# A nanobody against a Roseovarius polymer-forming cytoskeletal protein

A glutamate on a strand rich in isoleucines marks this site on the polymer-forming cytoskeletal protein from Roseovarius, possibly represented here by a single domain. Every structure and binding effect described was computed rather than measured.

Target: MTDSVIEEDLIIEGNINASKGDLDIKGRVTGNVNAHAVKLHLKGSIDGELSAKIVTIEGKHKGSVQCDELTLTSTSDLNAKVAAQTMTTENGAKIAGTVKVTGKP

Starting nanobody: QVQLVESGGGLVQAGGSLRLSCVVSGSDFGYYNTGWYRQAPGKQRELVAAISSRGTTFYVDSVKGRFTISKDNAKKTVYLQMNSLKPEDTADYFCNLWNPRFPSGNVWGQGTQVTVSS

Co-folded model of the target and the binder:
């Protein structure tokens, strides 16, 4: 499986539609992101709505996230409205905002 | 005042090629991140390809291997080479320029229409 990577020096202001693919974000995105899986790397940031099945956050996210599985690593800084089925937080993760975790059906 | 003017759109048969140009006028340039976006009828404008000031590129999966983004700093122009065009590539194509001197952080052109017939 080939990953798509938004490298550290990329600044994207607009919507990214990669609904069938996995997306690694090391750069800065302002806008809505739609993918199958998203990993927001430590130096990366997203300001907007993030929608995917699987989301892992190491960096900064502001806005909203809607997904099935959310993982917040120890370095994550999430200021968002969260809607997920499952949520895993590592020791040290930062969360501000609202969280709705529905659980597995 | 900073203006972005896209050109090169048109009607093309599936499998054909087009080269879009985005010329920036009316300003001194600093560092640029640029990109091409597209908007099909009834859909949101979405990223197609981006290129950083250092030349690092990103392409969405639907255009990888078919489209190439490039720039010519001397001509203040950003290009999108579009090969193996498909009907689903039909959209208005917009260039975007990001520069820290812009009040909102980015500038958009008015767009150029690409129509791909089957």
């Amino acid at each position: 499986m080939t990953d798509s990577v938004i490298e550290e020096d990329l600044i994207i202001e607009g919507n990214i539609n990669a609904s069938k693919g996995d997306l690694d974000i090391k750069g800065r995105v302002t806008g809505n992101v739609n993918a199958h899986a998203v990993k927001l790397h430590l130096k990366g940031s997203i300001d907007g709505e993030l929608s995917a099945k699987i989301v892992t956050i190491e960096g900064k996210h502001k806005g909203s996230v809607q997904c099935d599985e959310l993982t917040l690593t120890s370095t994550s800084d999430l200021n968002a409205k969260v809607a997920a089925q499952t949520m895993t937080t590592e020791n040290g993760a930062k969360i501000a905002g609202t969280v709705k975790v529905t659980g597995k059906p | 005042q900073v203006q972005l003017v896209e050109s090169g759109g048109g009607l093309v048969q599936a499998g054909g090629s087009l080269r879009l140009s985005c010329v920036v006028s009316g300003s001194d340039f600093g560092y640029y991140n640029t990109g091409w976006y597209r908007q099909a009828p009834g859909k949101q404008r979405e990223l197609v390809a981006a290129i950083s000031s250092r030349g690092t590129t990103f392409y969405v999966d639907s255009v990888k291997g078919r489209f190439t983004i490039s720039k010519d700093n001397a001509k203040k122009t950003v290009y999108l080479q579009m090969n193996s065009l498909k009907p689903e590539d039909t959209a208005d194509y917009f260039c975007n320029l990001w520069n820290p001197r812009f009040p909102s952080g980015n500038v958009w052109g008015q767009g150029t229409q690409v129509t791909v017939s089957s």

Numbering is sequential along each chain, and residues belong to the nanobody unless labelled as the target's. Initially, Y37, W98 and N106 surrounded that glutamate, target E13. CDR2 met the loop containing target D9, and F58 lay against target I6 and L23. Each mutant was made from, and compared with, the running best.

## CDR2 and CDR3 along the site

S53T/W98I was predicted to strengthen binding greatly and became the running best. In CDR3, tryptophan had packed against target I11 and hydrogen-bonded to target E13. Isoleucine lost that bond but packed along target I11, I12 and E13, suggesting that a smaller side chain fitted the strand better. Position 53 made no lasting contact either way, though its contribution cannot be excluded.

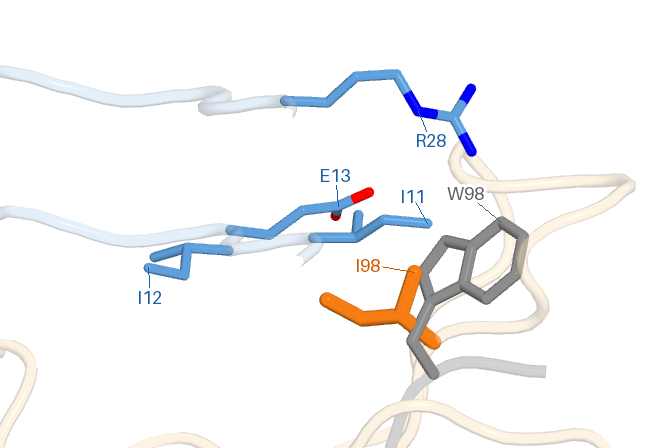
W98I beside target I11, I12, E13 and R28, with the old side chain gray, the new one orange and the target blue. Throughout, dashed lines are the polar contacts of just the one model drawn; the text counts only contacts that most of the models share.

S52N/R54K, both in CDR2, scored far below the running best. Asparagine kept serine's hydrogen bond to target D9 and added one to its backbone, while lysine, like arginine, only grazed it. Packing was lost elsewhere, between N33 and target I11 and between A50 and target I12, which may have outweighed the added bond.

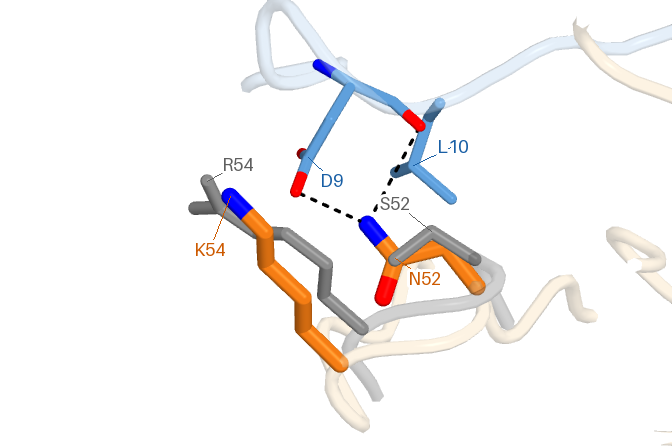
S52N/R54K near target D9 and L10.

I51P/I98T was predicted to be beneficial and was carried forward. Position 51 stayed at the fringe of target L10. Threonine packed only against target I11, less widely than isoleucine, but N33 gained a hydrogen bond to the backbone of target D9, and R45 paired backbone to backbone with target N15. The gain may reflect this reseating, with neither substitution isolated.

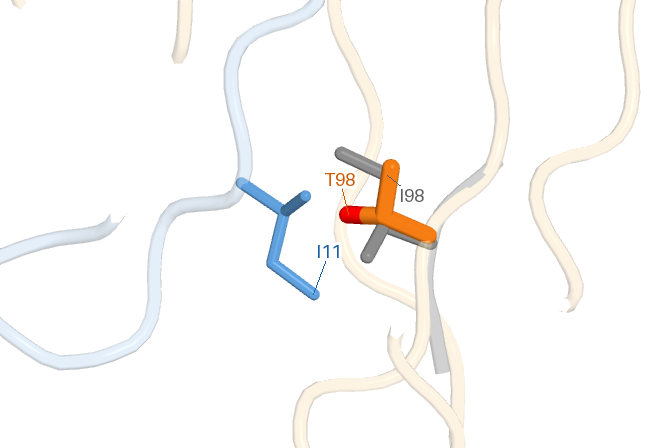
I98T by target I11, with the old binder laid onto the new pose.

## The acidic residues of the target

S52T/N106D was computed to be strongly unfavorable. Threonine lost serine's hydrogen bond to target D9 and its packing against target L10. In CDR3, aspartate replaced a hydrogen bond to target E13 with a nearby negative charge, a likely source of repulsion.

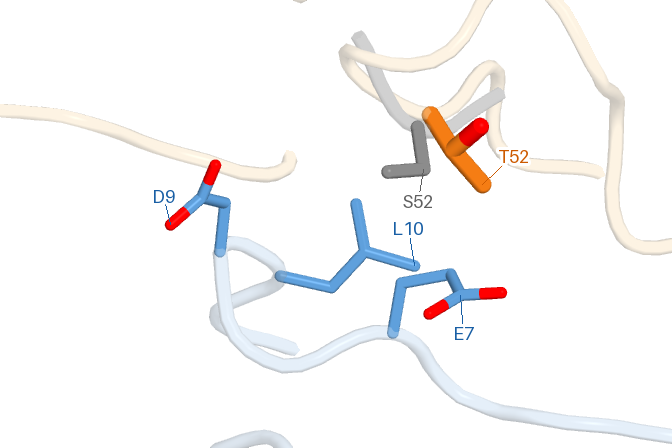
S52T near target E7, D9 and L10.

Predicted binding was much weaker with N33Y/N106K. Lysine formed a salt bridge with target E13 where asparagine had hydrogen-bonded. In CDR1, however, tyrosine lost N33's hydrogen bonds to target D9 and its packing against target L10. Complementary charge was not enough to rescue the pair.

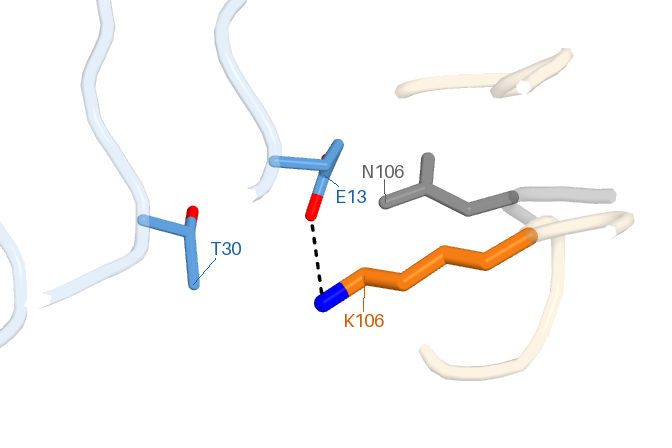
N106K with target E13 and T30, the old binder overlaid on the new pose.

G55N/N106D scored below the running best. Position 55 in CDR2 went from brushing target E7 to no lasting contact, and aspartate again confronted target E13. A second loss with N106D supported the repulsion explanation, although it was never tested alone.

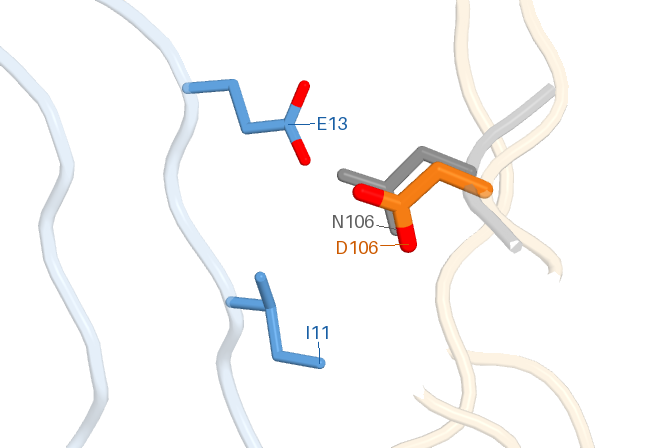
N106D beside target I11 and E13.

## Hydrophobic surfaces and their polar borders

T98L/N99R was predicted to weaken binding. Leucine packed against target L10 instead of I11, and arginine, like the asparagine before it, scarcely reached target I11. Hydrogen bonds from N33 to the target D9 backbone and from N106 to target E13 disappeared, so the larger side chains may have displaced their neighbors.

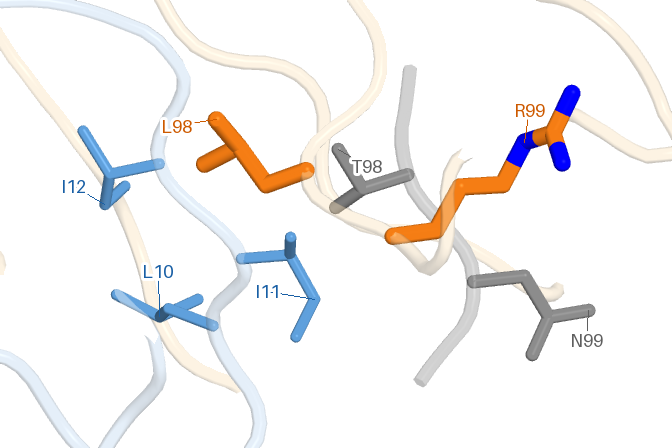
T98L/N99R near target L10, I11 and I12.

T53D/F58Y was computed to be unfavorable. T53, which by now hydrogen-bonded to target D9, gave way to an aspartate that did not, plausibly a poor match for an acidic loop. Tyrosine kept phenylalanine's packing against target S4, I6 and I16 and bonded to the target N17 backbone, but lost target L23.

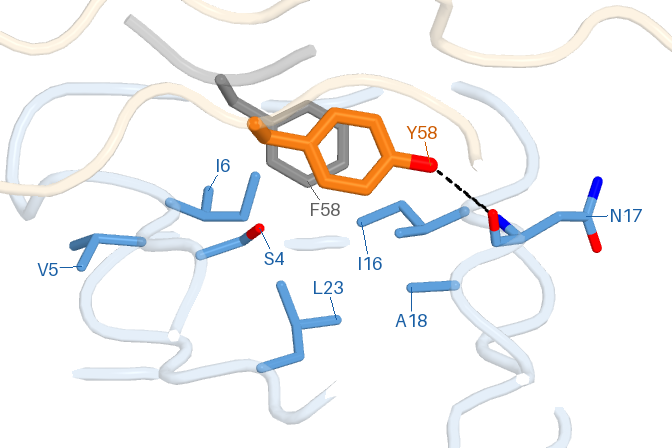
F58Y among target S4, V5, I6, I16, N17, A18 and L23.

P51M/N106Y scored far below the running best. Methionine, like proline, hardly touched target L10. Tyrosine packed against target E13 without asparagine's hydrogen bond. The framework also lost the backbone pairing of R45 with target N15 and the bond from E46 to target N17, suggesting a disturbance along the strand.

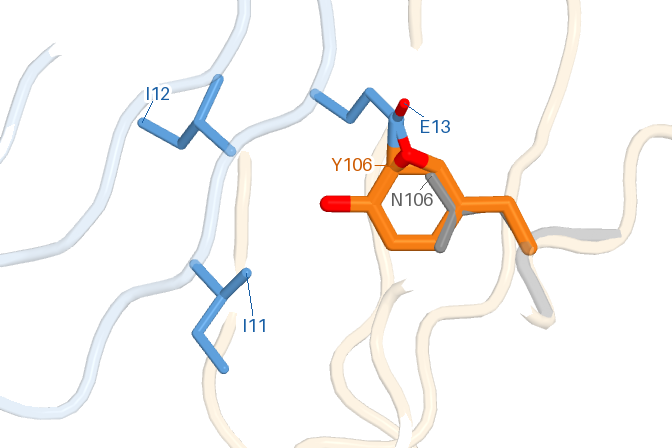
N106Y by target I11, I12 and E13, with the old binder superposed on the new pose.

R54N/F58L was predicted to be strongly deleterious. Asparagine hydrogen-bonded to target E7, whereas arginine had only skimmed target D9. Leucine retained target S4 and I6 but no longer reached target I16 or L23, so this hydrophobic patch probably needs the reach of a ring.

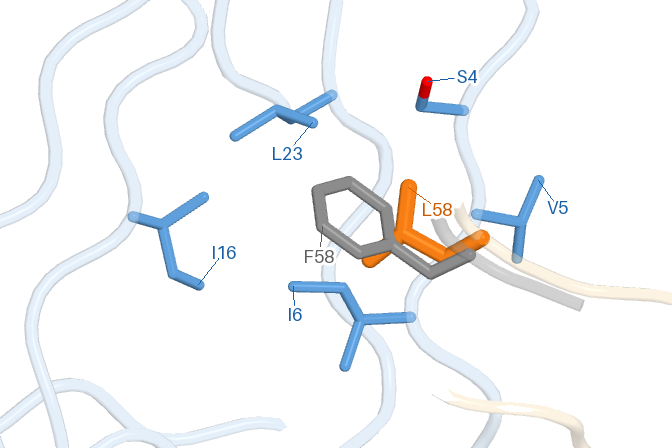
F58L facing target S4, V5, I6, I16 and L23.

P100N/N106H was predicted to be neutral, leaving the running best unchanged. Position 100 in CDR3 gave up its packing against target I11. Histidine lost the hydrogen bond to target E13 but packed against both that residue and target I11, perhaps compensating.

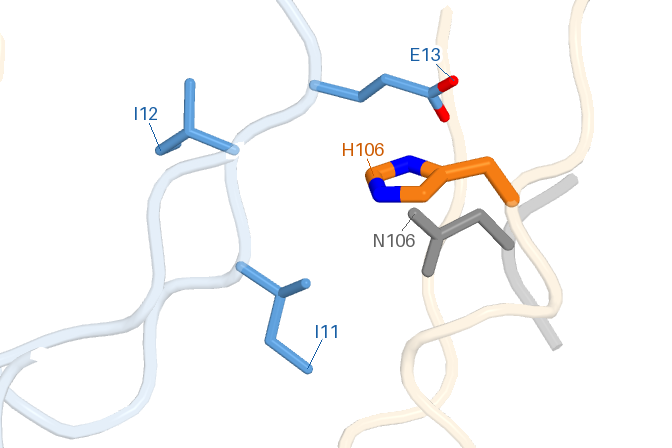
N106H alongside target I11, I12 and E13.

## Around the target's D9 loop and adjoining strand

With A50S/T98S, predicted binding was far weaker. Position 50 in CDR2 remained peripheral to target L10. Serine at 98, lacking threonine's methyl group, no longer packed against target I11, and Y37 lost its hold on target E13. The side chain may have been too small, and a new salt bridge from R45 to target E13 did not make up the difference.

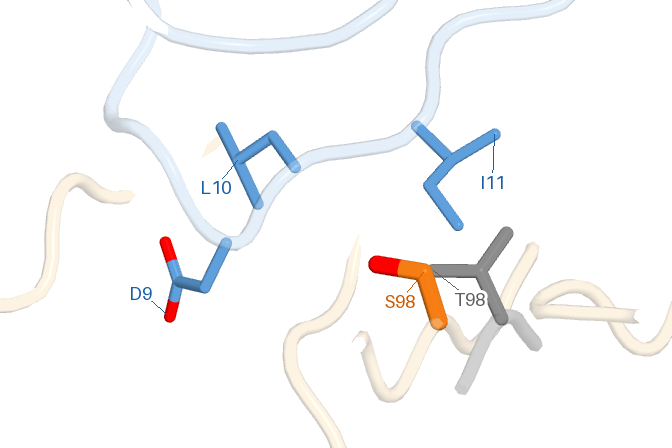
T98S near target D9, L10 and I11.

N33L/N96P was predicted to be deleterious. Leucine, like tyrosine earlier, lost asparagine's contacts with target D9 and L10, consistent with a need for a compact hydrogen-bonding side chain. Position 96 made no lasting contact before or after, though proline could have altered the base of CDR3.

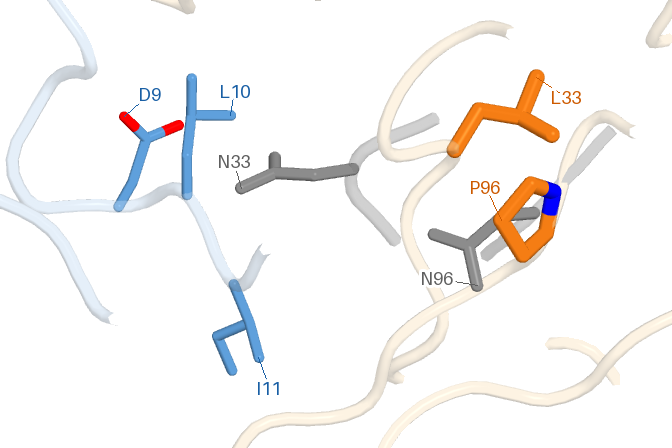
N33L/N96P with target D9, L10 and I11.

S52P/T53G scored above the running best and replaced it. Both positions lost their hydrogen bonds to target D9 and all other lasting target contact. Elsewhere, P51 packed against target L10, T56 met target V5, and D61 bonded to the target S19 backbone. Proline followed by glycine often suits a turn, so a reshaped CDR2 is a plausible explanation.

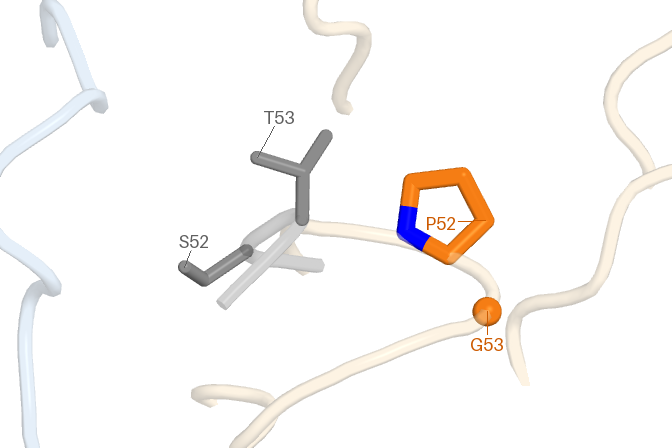
S52P/T53G, with the old binder laid onto the new pose and no target residue close enough to draw.

T56I/T98I was computed to be highly unfavorable. I56 in CDR2 lost threonine's packing against target V5. I98 exchanged packing against target I11 for target L10 and I12, and paired with the target I11 backbone. Meanwhile, N33 lost its bond to the target D9 backbone and F58 left target L23. Isoleucine at 98 had been part of an earlier gain, so its effect may depend on its surroundings.

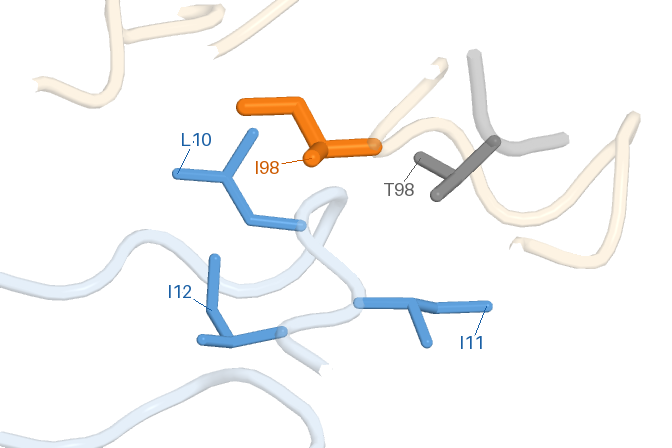
T98I against target L10, I11 and I12.

T56K/P100M was predicted to weaken binding sharply. Lysine lost target V5 and formed no salt bridge with nearby target D3 or E7. Methionine, like proline, only brushed target I11. The bonds from N33 to the target D9 backbone and from W108 to target E13 also vanished.

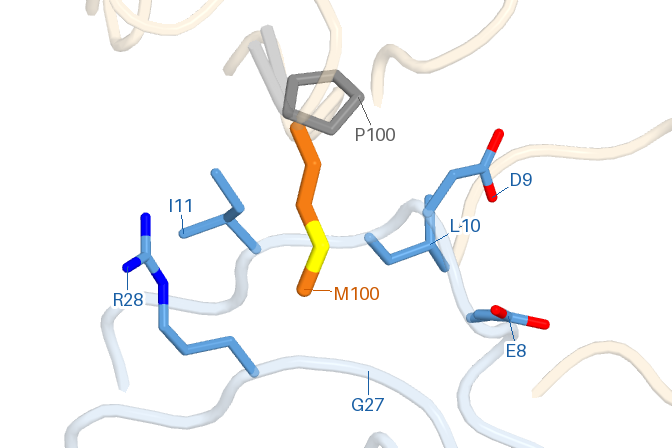
P100M near target E8, D9, L10, I11, G27 and R28.

T98L/N106L scored below the running best. L98 traded packing against target I11 for backbone pairing with it, while L106 touched target E13 but could not hydrogen-bond to its carboxylate. N33 again lost its bond to the target D9 backbone, as it had whenever T98 was replaced.

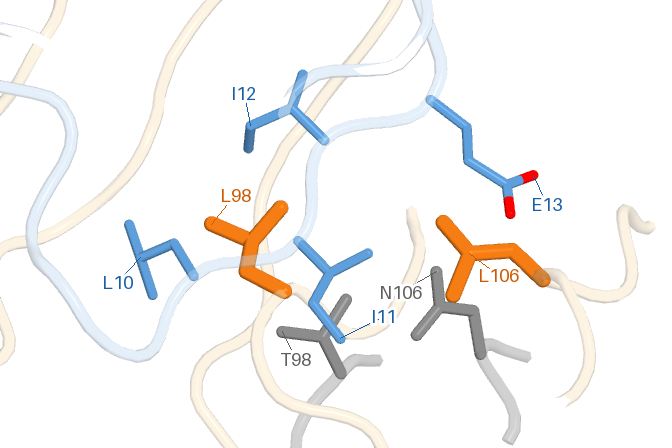
T98L/N106L beside target L10, I11, I12 and E13, the old binder overlaid on the new pose.

## The assembled interface

The best design overall carried I51P/S52P/S53G/W98T relative to the start. It scored far above the starting nanobody, with a confidently predicted interface.

Final nanobody: QVQLVESGGGLVQAGGSLRLSCVVSGSDFGYYNTGWYRQAPGKQRELVAAPPGRGTTFYVDSVKGRFTISKDNAKKTVYLQMNSLKPEDTADYFCNLTNPRFPSGNVWGQGTQVTVSS

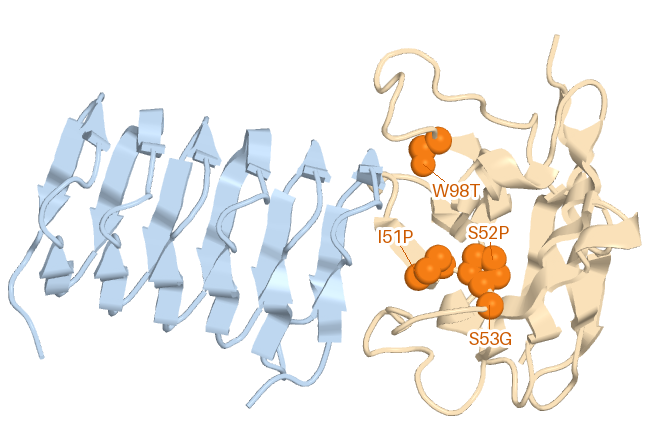
The whole final complex, with the target pale blue, the binder pale orange and side chains that differ from the start as orange spheres.

## What the target wants

Because substitutions came in pairs, preferences at single positions are inferences. The predictions favor a compact, branched threonine at 98 against target I11, asparagine at 33 for the target D9 backbone, and phenylalanine at 58 across target I6, I16 and L23. Around target E13 they favor an uncharged polar residue at 106, either asparagine or possibly histidine, alongside Y37 and W108. In CDR2, they favor P51, P52 and G53, with T56 against target V5. The backbone pairing of R45 and L47 with target N15 also carried the modelled interface, although those positions were never varied.

The predictions argue against aspartate near the target's carboxylates, hydrophobic replacements at 33, isoleucine or lysine at 56, and tryptophan, leucine or serine at 98. A new hydrogen bond or salt bridge was no guarantee of stronger predicted binding when neighboring contacts were lost.